Q: What surface does this nanobody cover on its target, molybdopterin-guanine dinucleotide biosynthesis protein A from Oxalobacteraceae?

The target sequence: MHCTGLLLAAGRGRRFDPSGLQNKLLQILPQGEHVALRSAQRLAEALTSTLVVVHPDALRLMNLLHQSGFATSCCADAAAGMGHTLAHGVRSSAAAPGWIVALADMPHVKSSTIAALDAAIRDGADIAVPVHQGRRGNPVGFSRLHQQALLDMHGDQGAREVVRAHPVVEVEVDDPGILFDIDTPDDLKKAG

The starting nanobody: QVQLVESGGGLVQAGGSLRLSCAVSGRTDDIYNVGWFRQAPGKEREFVATILWSLGTTLYADSVKGRFTISRDTAKNMVFLQMNSLKIEDTALYYCAVALEGYGFRLNRAEGFNYWGQGTQVTVSS

Structure prediction before any mutation:
């Protein structure tokens, strides 16, 4: 059984557009694909089950995802922080054998990286973290051992607190995309 | 448990129309989406159309866009497939399927659905 891919797509994107008028996840990469769709597709190429967690007000993003065949789940308290978004995703996929937690603004993560993290969890790792050139990145894999810790997340807590507190399996990957998020408009022009 | 009963299949000439119905009963509170799939002899089961239960958003296979319309009646737990301008290649066994919340998470793939009807035959003749 493969892990469920959780794509966290409820973020605000304030650094990309301080006015809050443009959603970076709806911007288009040089190859013509929306940021969020590219991120979702990378998960779906490696995993049989994906869930995208969105802000309830993200109507355009939801429609885009639905028209491409992705299910969404609205996190009513997404504005309270990333911890709430992650906990919601785990709650909404509680039957999963494990989770690959990915960020929607990281469209350059390779599907081979996701597959390697999934394999590490299936082989007995409780936390699997990708490493490129000595740096840990995203996405992060979790077995069911940490389900309750993920469900208890709140505020601005991220998965990194769980990762720091527990043994991890580091998965070496040739993938700079694990370190690169779309944060500013200039980021849209990098690495396709 | 969820039970699905399809009806409305039959024999029709090319260019004609049929309307399929799917009655959904049992645990209906957690329905995320309902879909139609079809399987012709010797072929893989293929996606036809789906509708999100709460939102009403629809998604169609390219081969049926503009000819088929999916709809639902949430008060009666019914889903319908209006099939117009039928072609010989539309001949297949048509299945209704339900995805509950938290299951599969792909709207247009058979793996995303956890309850299936027995199917209703549609045969299009020249």

A: It covers the helix end at H66 and Q67, the loop from G69 to A71, and strand residues S49 to L51 and T72. Numbering runs sequentially along each chain, without an antibody scheme. All structures and binding outcomes here are computed, and none has been tested experimentally.

Q: What does G104S/F105Y/N114Q do in the first round?

A: Predicted affinity rises, and this becomes the parent sequence. In CDR3, F105 lies against the target's S49, T50, L51 and S93 and pairs its backbone with A71. Y105 keeps an aromatic ring, now against T50, L51 and A71. S104 loses glycine's backbone hydrogen bond to the target's S49, and position 114 makes no lasting contact either way. These contacts don't explain the gain, and no single mutation can be credited.

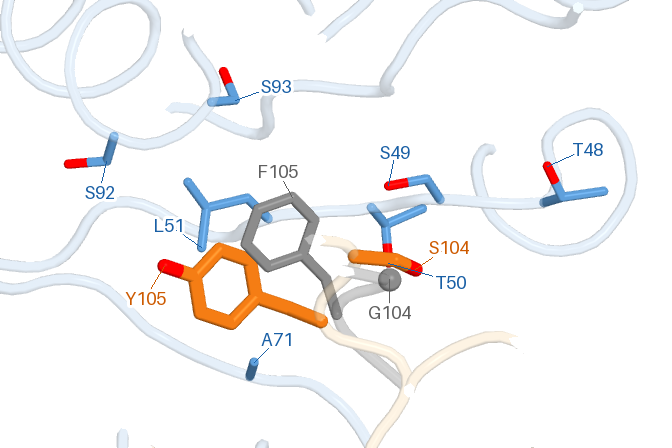
F105Y and G104S near target S49, T50, L51 and A71, with old side chains gray, new ones orange and target residues blue. Dashes in these pictures mark polar contacts in a single prediction; some don't hold up in repeat predictions, and the text doesn't count them.

Q: What about L55Y/E101P/N108D?

A: It ranks far lower, with no reliable binding pose. In the parent, L55 in CDR2 only grazes the target's H66, N108 grazes its G69, and E101 has no steady partner. Little direct contact is at stake, so proline may be distorting CDR3, though tyrosine's bulk or aspartate's charge could also contribute.

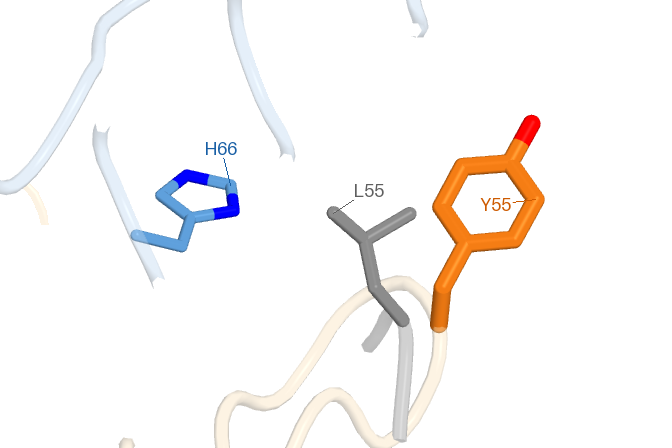
L55Y beside target H66, overlaid on the parent's pose.

Q: And Y32R/L107F/N108K?

A: This is predicted to be very damaging, and the pose becomes uncertain. The parent's Y32, in CDR1, rests on the target's A71 and hydrogen-bonds to the T72 backbone. L107, in CDR3, nestles among target H66, G69, F70 and A71, pairing its backbone with G69. Phenylalanine may be too large there, and two added positive charges may suit this mostly uncharged patch poorly.

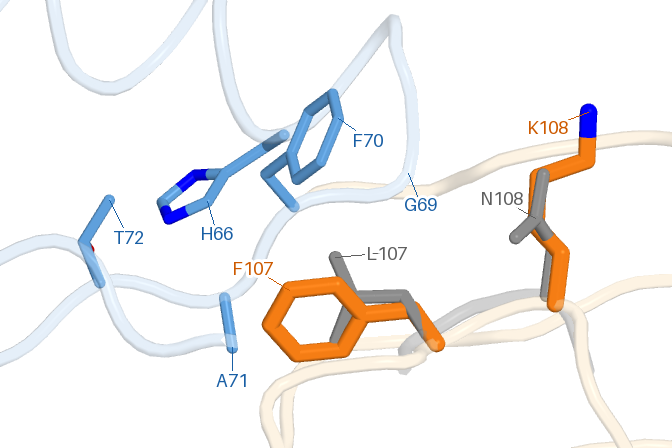
L107F and N108K near target H66 and G69 to T72, overlaid on the parent's pose.

Q: How does Y32Q/L52Q/L107Q fare?

A: Predicted affinity falls sharply, and no dependable complex emerges. The parent's L52, in CDR2, leans on the target's H66, so all three mutations replace a packing side chain with a polar amide. That plausibly strips away the nonpolar surface covering H66 and A71.

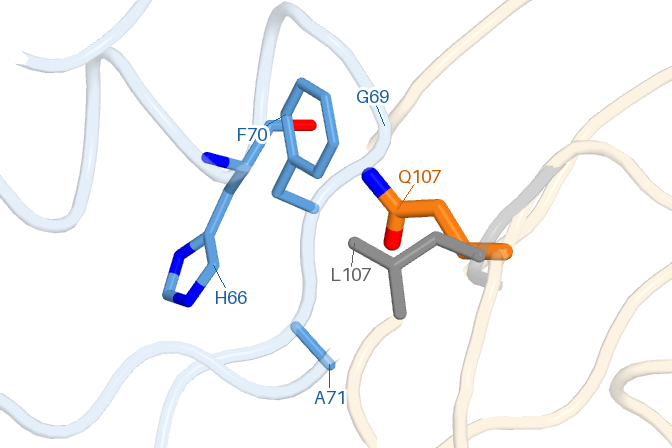
L107Q near target H66, G69, F70 and A71, overlaid on the parent's pose.

Q: What happens with N108D alone?

A: It is predicted to bind more weakly. Both asparagine and aspartate just brush the target's G69, so the contacts offer no explanation. A negative charge near backbone carbonyls may be unfavorable. The drop is milder than in round two, suggesting that L55Y or E101P contributes there.

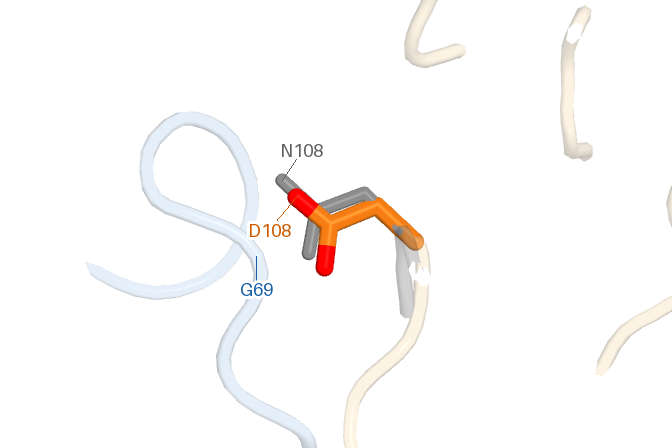
N108D beside target G69.

Q: Next, T57I/S104G/Y105F?

A: It ranks far below the parent and has no trustworthy pose. Two mutations restore starting residues, exchanging the Y105 ring on target T50, L51 and A71 for phenylalanine. Since the starting design docks with G104 and F105, suspicion falls on T57I, although Q114 also differs from the start. T57 lightly touches the target's polar N63, H66 and Q67, which may disfavor isoleucine.

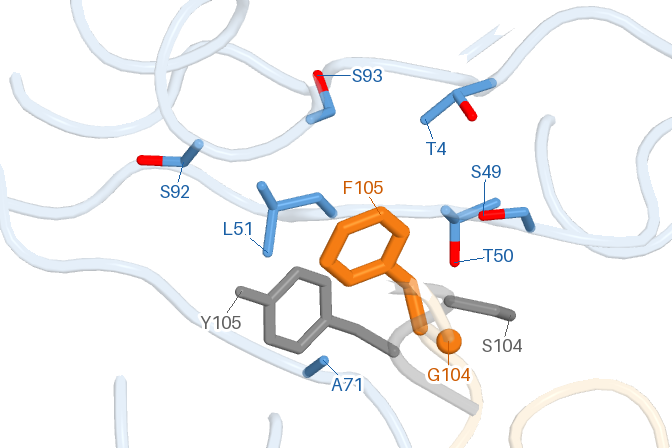
Y105F and S104G near target S49, T50, L51 and A71.

Q: What does T57F/Y105V/L107Y give?

A: It is predicted to diminish binding greatly, leaving the placement unresolved. Valine probably cannot span target T50, L51 and A71 as Y105 does. Meanwhile, large rings replace T57 and L107 and could crowd the target's H66. Any of the three might be responsible.

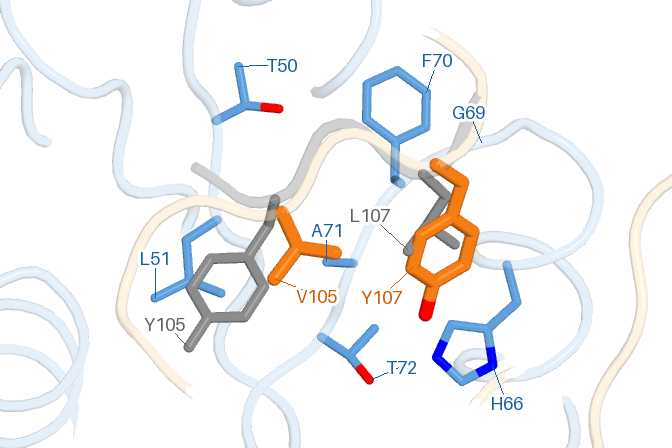
L107Y and Y105V near target T50, L51, H66 and A71, overlaid on the parent's pose.

Q: And Y32V by itself?

A: Predicted affinity drops steeply, and this one mutation is enough to make the pose unreliable. Valine is nonpolar but short, and has no hydroxyl. It presumably can neither cover the target's A71 as tyrosine does nor bond to the T72 backbone.

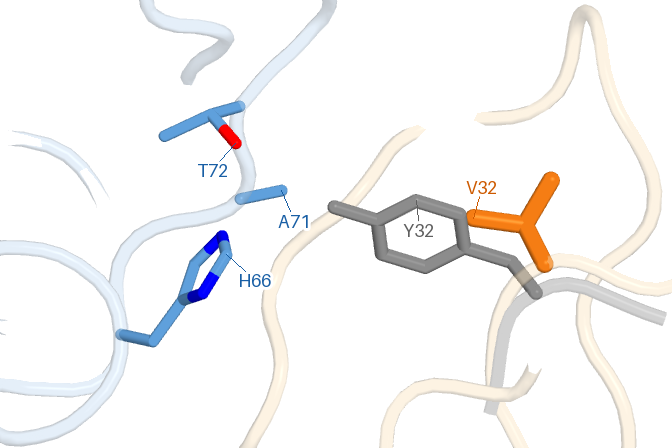
Y32V near target H66, A71 and T72.

Q: How about L55W/G102R/N108S?

A: This variant is predicted to bind far more weakly, without a convincing pose. The parent's G102, in CDR3, skims the target's S92 and S93, where a long arginine may not fit. L55 and N108 make only glancing contacts with target H66 and G69, and the effects of replacing them cannot be separated out.

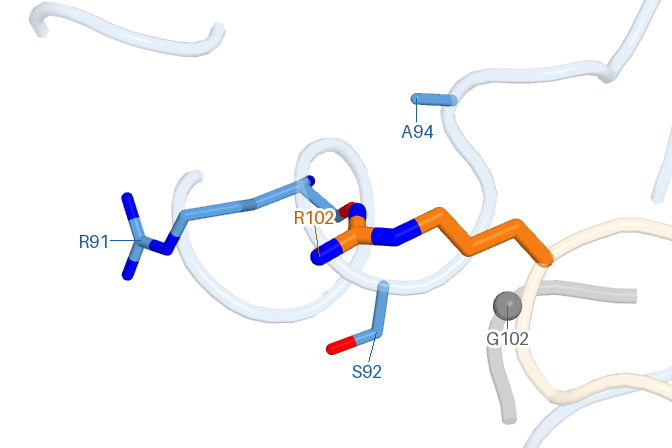
G102R near target R91, S92 and A94.

Q: What comes of Y32T/S104D/R106Y?

A: It ranks much lower, and no settled arrangement is found. Threonine, like valine, is probably too short to replace Y32 against target A71 and T72. S104 has no stable contact, and R106 only brushes target T48, T50 and G69, so the contributions of aspartate and the new tyrosine are unclear.

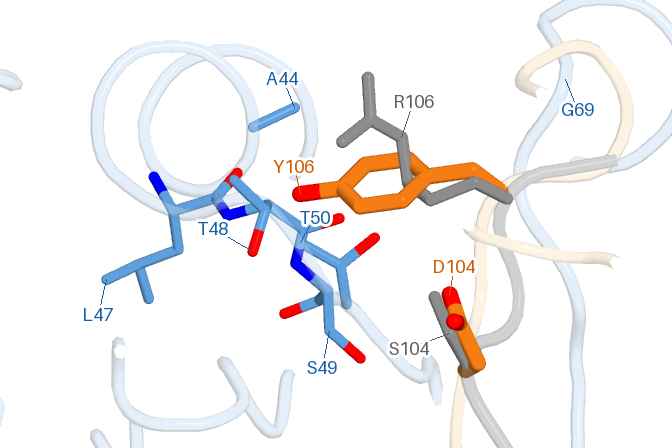
R106Y and S104D near target T48, S49, T50 and G69, overlaid on the parent's pose.

Q: What does A99G do?

A: It is predicted to boost binding greatly, and it becomes the parent sequence. Neither residue at this position, at the base of CDR3, makes steady contact with the target. Elsewhere, however, G102 gains backbone-to-backbone hydrogen bonds with target S92 and A95, and T57 settles against H66. Removing the methyl group may give CDR3 the room or flexibility to lie closer to the target.

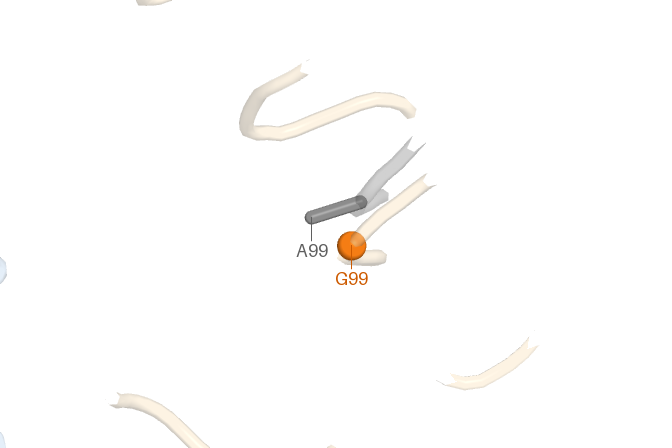
A99G, with no target residue close enough to be drawn.

Q: And R106K on that parent?

A: Predicted affinity falls a long way. Arginine only skirts target A44, T48, G69 and F70, whereas lysine presses against T48. The binder's E111 loses its own contact with T48, and G102 loses its backbone bond to target A95. The charge is unchanged, so arginine's broad guanidinium group may be helping to organize the loop.

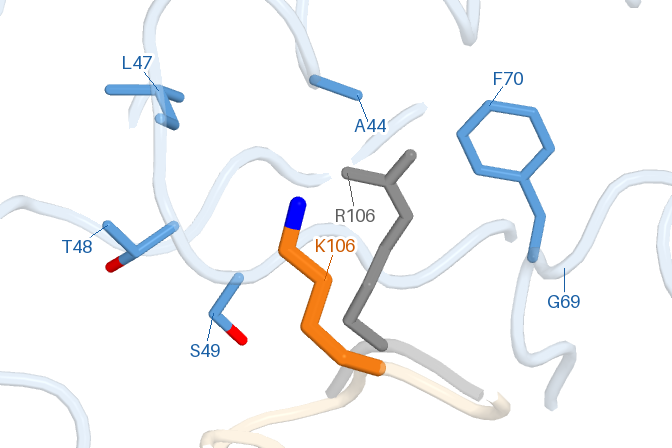
R106K near target A44, T48, G69 and F70.

Q: What about L59Q/G102T/Y103W?

A: The combination is predicted to be highly damaging, with no credible docking. In the parent, L59 lies against the target's Q67, Y103 rests on A95, and the G102 backbone bonds to S92, A94 and A95. A branched threonine could obstruct that close approach, though polar glutamine or bulkier tryptophan may also disturb the packing.

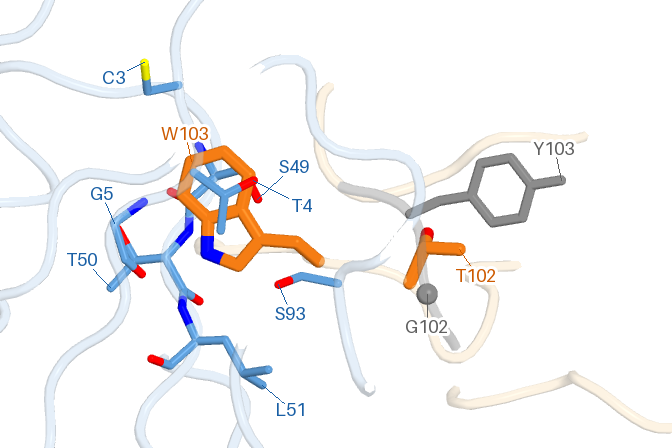
Y103W and G102T near target S49, T50, L51 and S93, overlaid on the parent's pose.

Q: How does Y105G compare?

A: It is predicted to bind much more weakly. In this parent, Y105 uses its backbone to bond with target S49 and T50, packs against L51, A71 and S93, and hydrogen-bonds to the S92 backbone. Glycine keeps only faint contact with S49, T50 and A71. The binder's R106 gains a bond to the target's S68 backbone, but E111 leaves T48. The tyrosine side chain seems to fill this site and hold its own backbone in place.

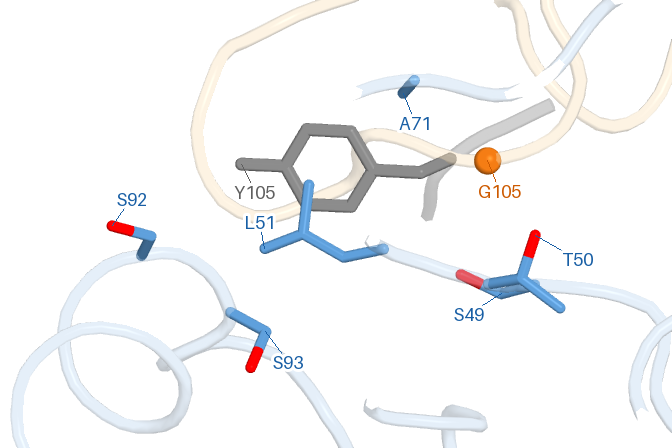
Y105G near target S49, T50, L51, A71, S92 and S93.

Q: And Y32H?

A: It ranks far lower, and the pose is again undetermined. Histidine is aromatic and can form hydrogen bonds, but it is shorter and more polar than tyrosine. It probably cannot both cover the target's A71 and reach the T72 backbone.

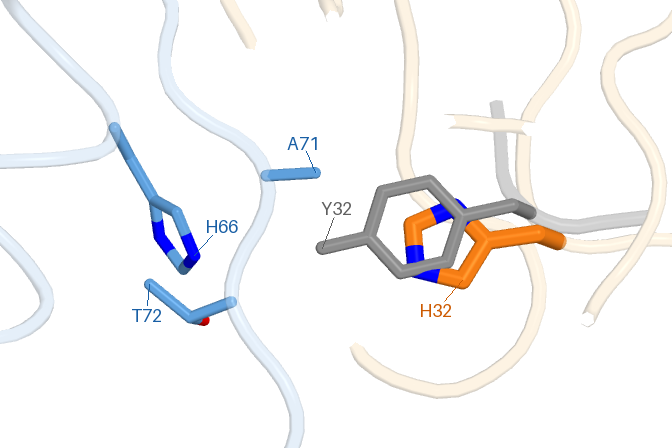
Y32H near target H66, A71 and T72.

Q: Which design comes out best overall?

A: The one carrying A99G/G104S/F105Y/N114Q, which ranks far above the start and has a confidently predicted interface.

Its sequence: QVQLVESGGGLVQAGGSLRLSCAVSGRTDDIYNVGWFRQAPGKEREFVATILWSLGTTLYADSVKGRFTISRDTAKNMVFLQMNSLKIEDTALYYCAVGLEGYSYRLNRAEGFQYWGQGTQVTVSS

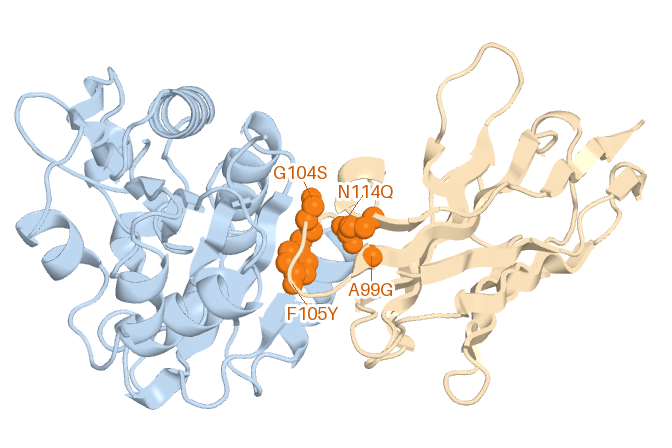
The final complex, with the target pale blue, the binder pale orange and side chains that differ from the start as orange spheres.

Q: So what does this target want from a binder?

A: The predictions favor nonpolar packing combined with hydrogen bonds to the target's exposed backbone. On the binder, that means tyrosine at 32 for target A71 and T72, and tyrosine at 105 between the S49 to L51 strand and S92. Glycine at 99 appears to let G102 bond along the target's S92 to A95 stretch, with Y103 resting on A95.

Around target H66 and Q67, the favored design keeps L52, T57, L59 and L107, plus a backbone bond from T58. Replacements for those side chains appear only in combinations, so their individual requirements are less certain. The clearest things to avoid in the binder, judged by single mutations, are valine or histidine at 32, glycine at 105, lysine in place of R106 and, less severely, aspartate at 108.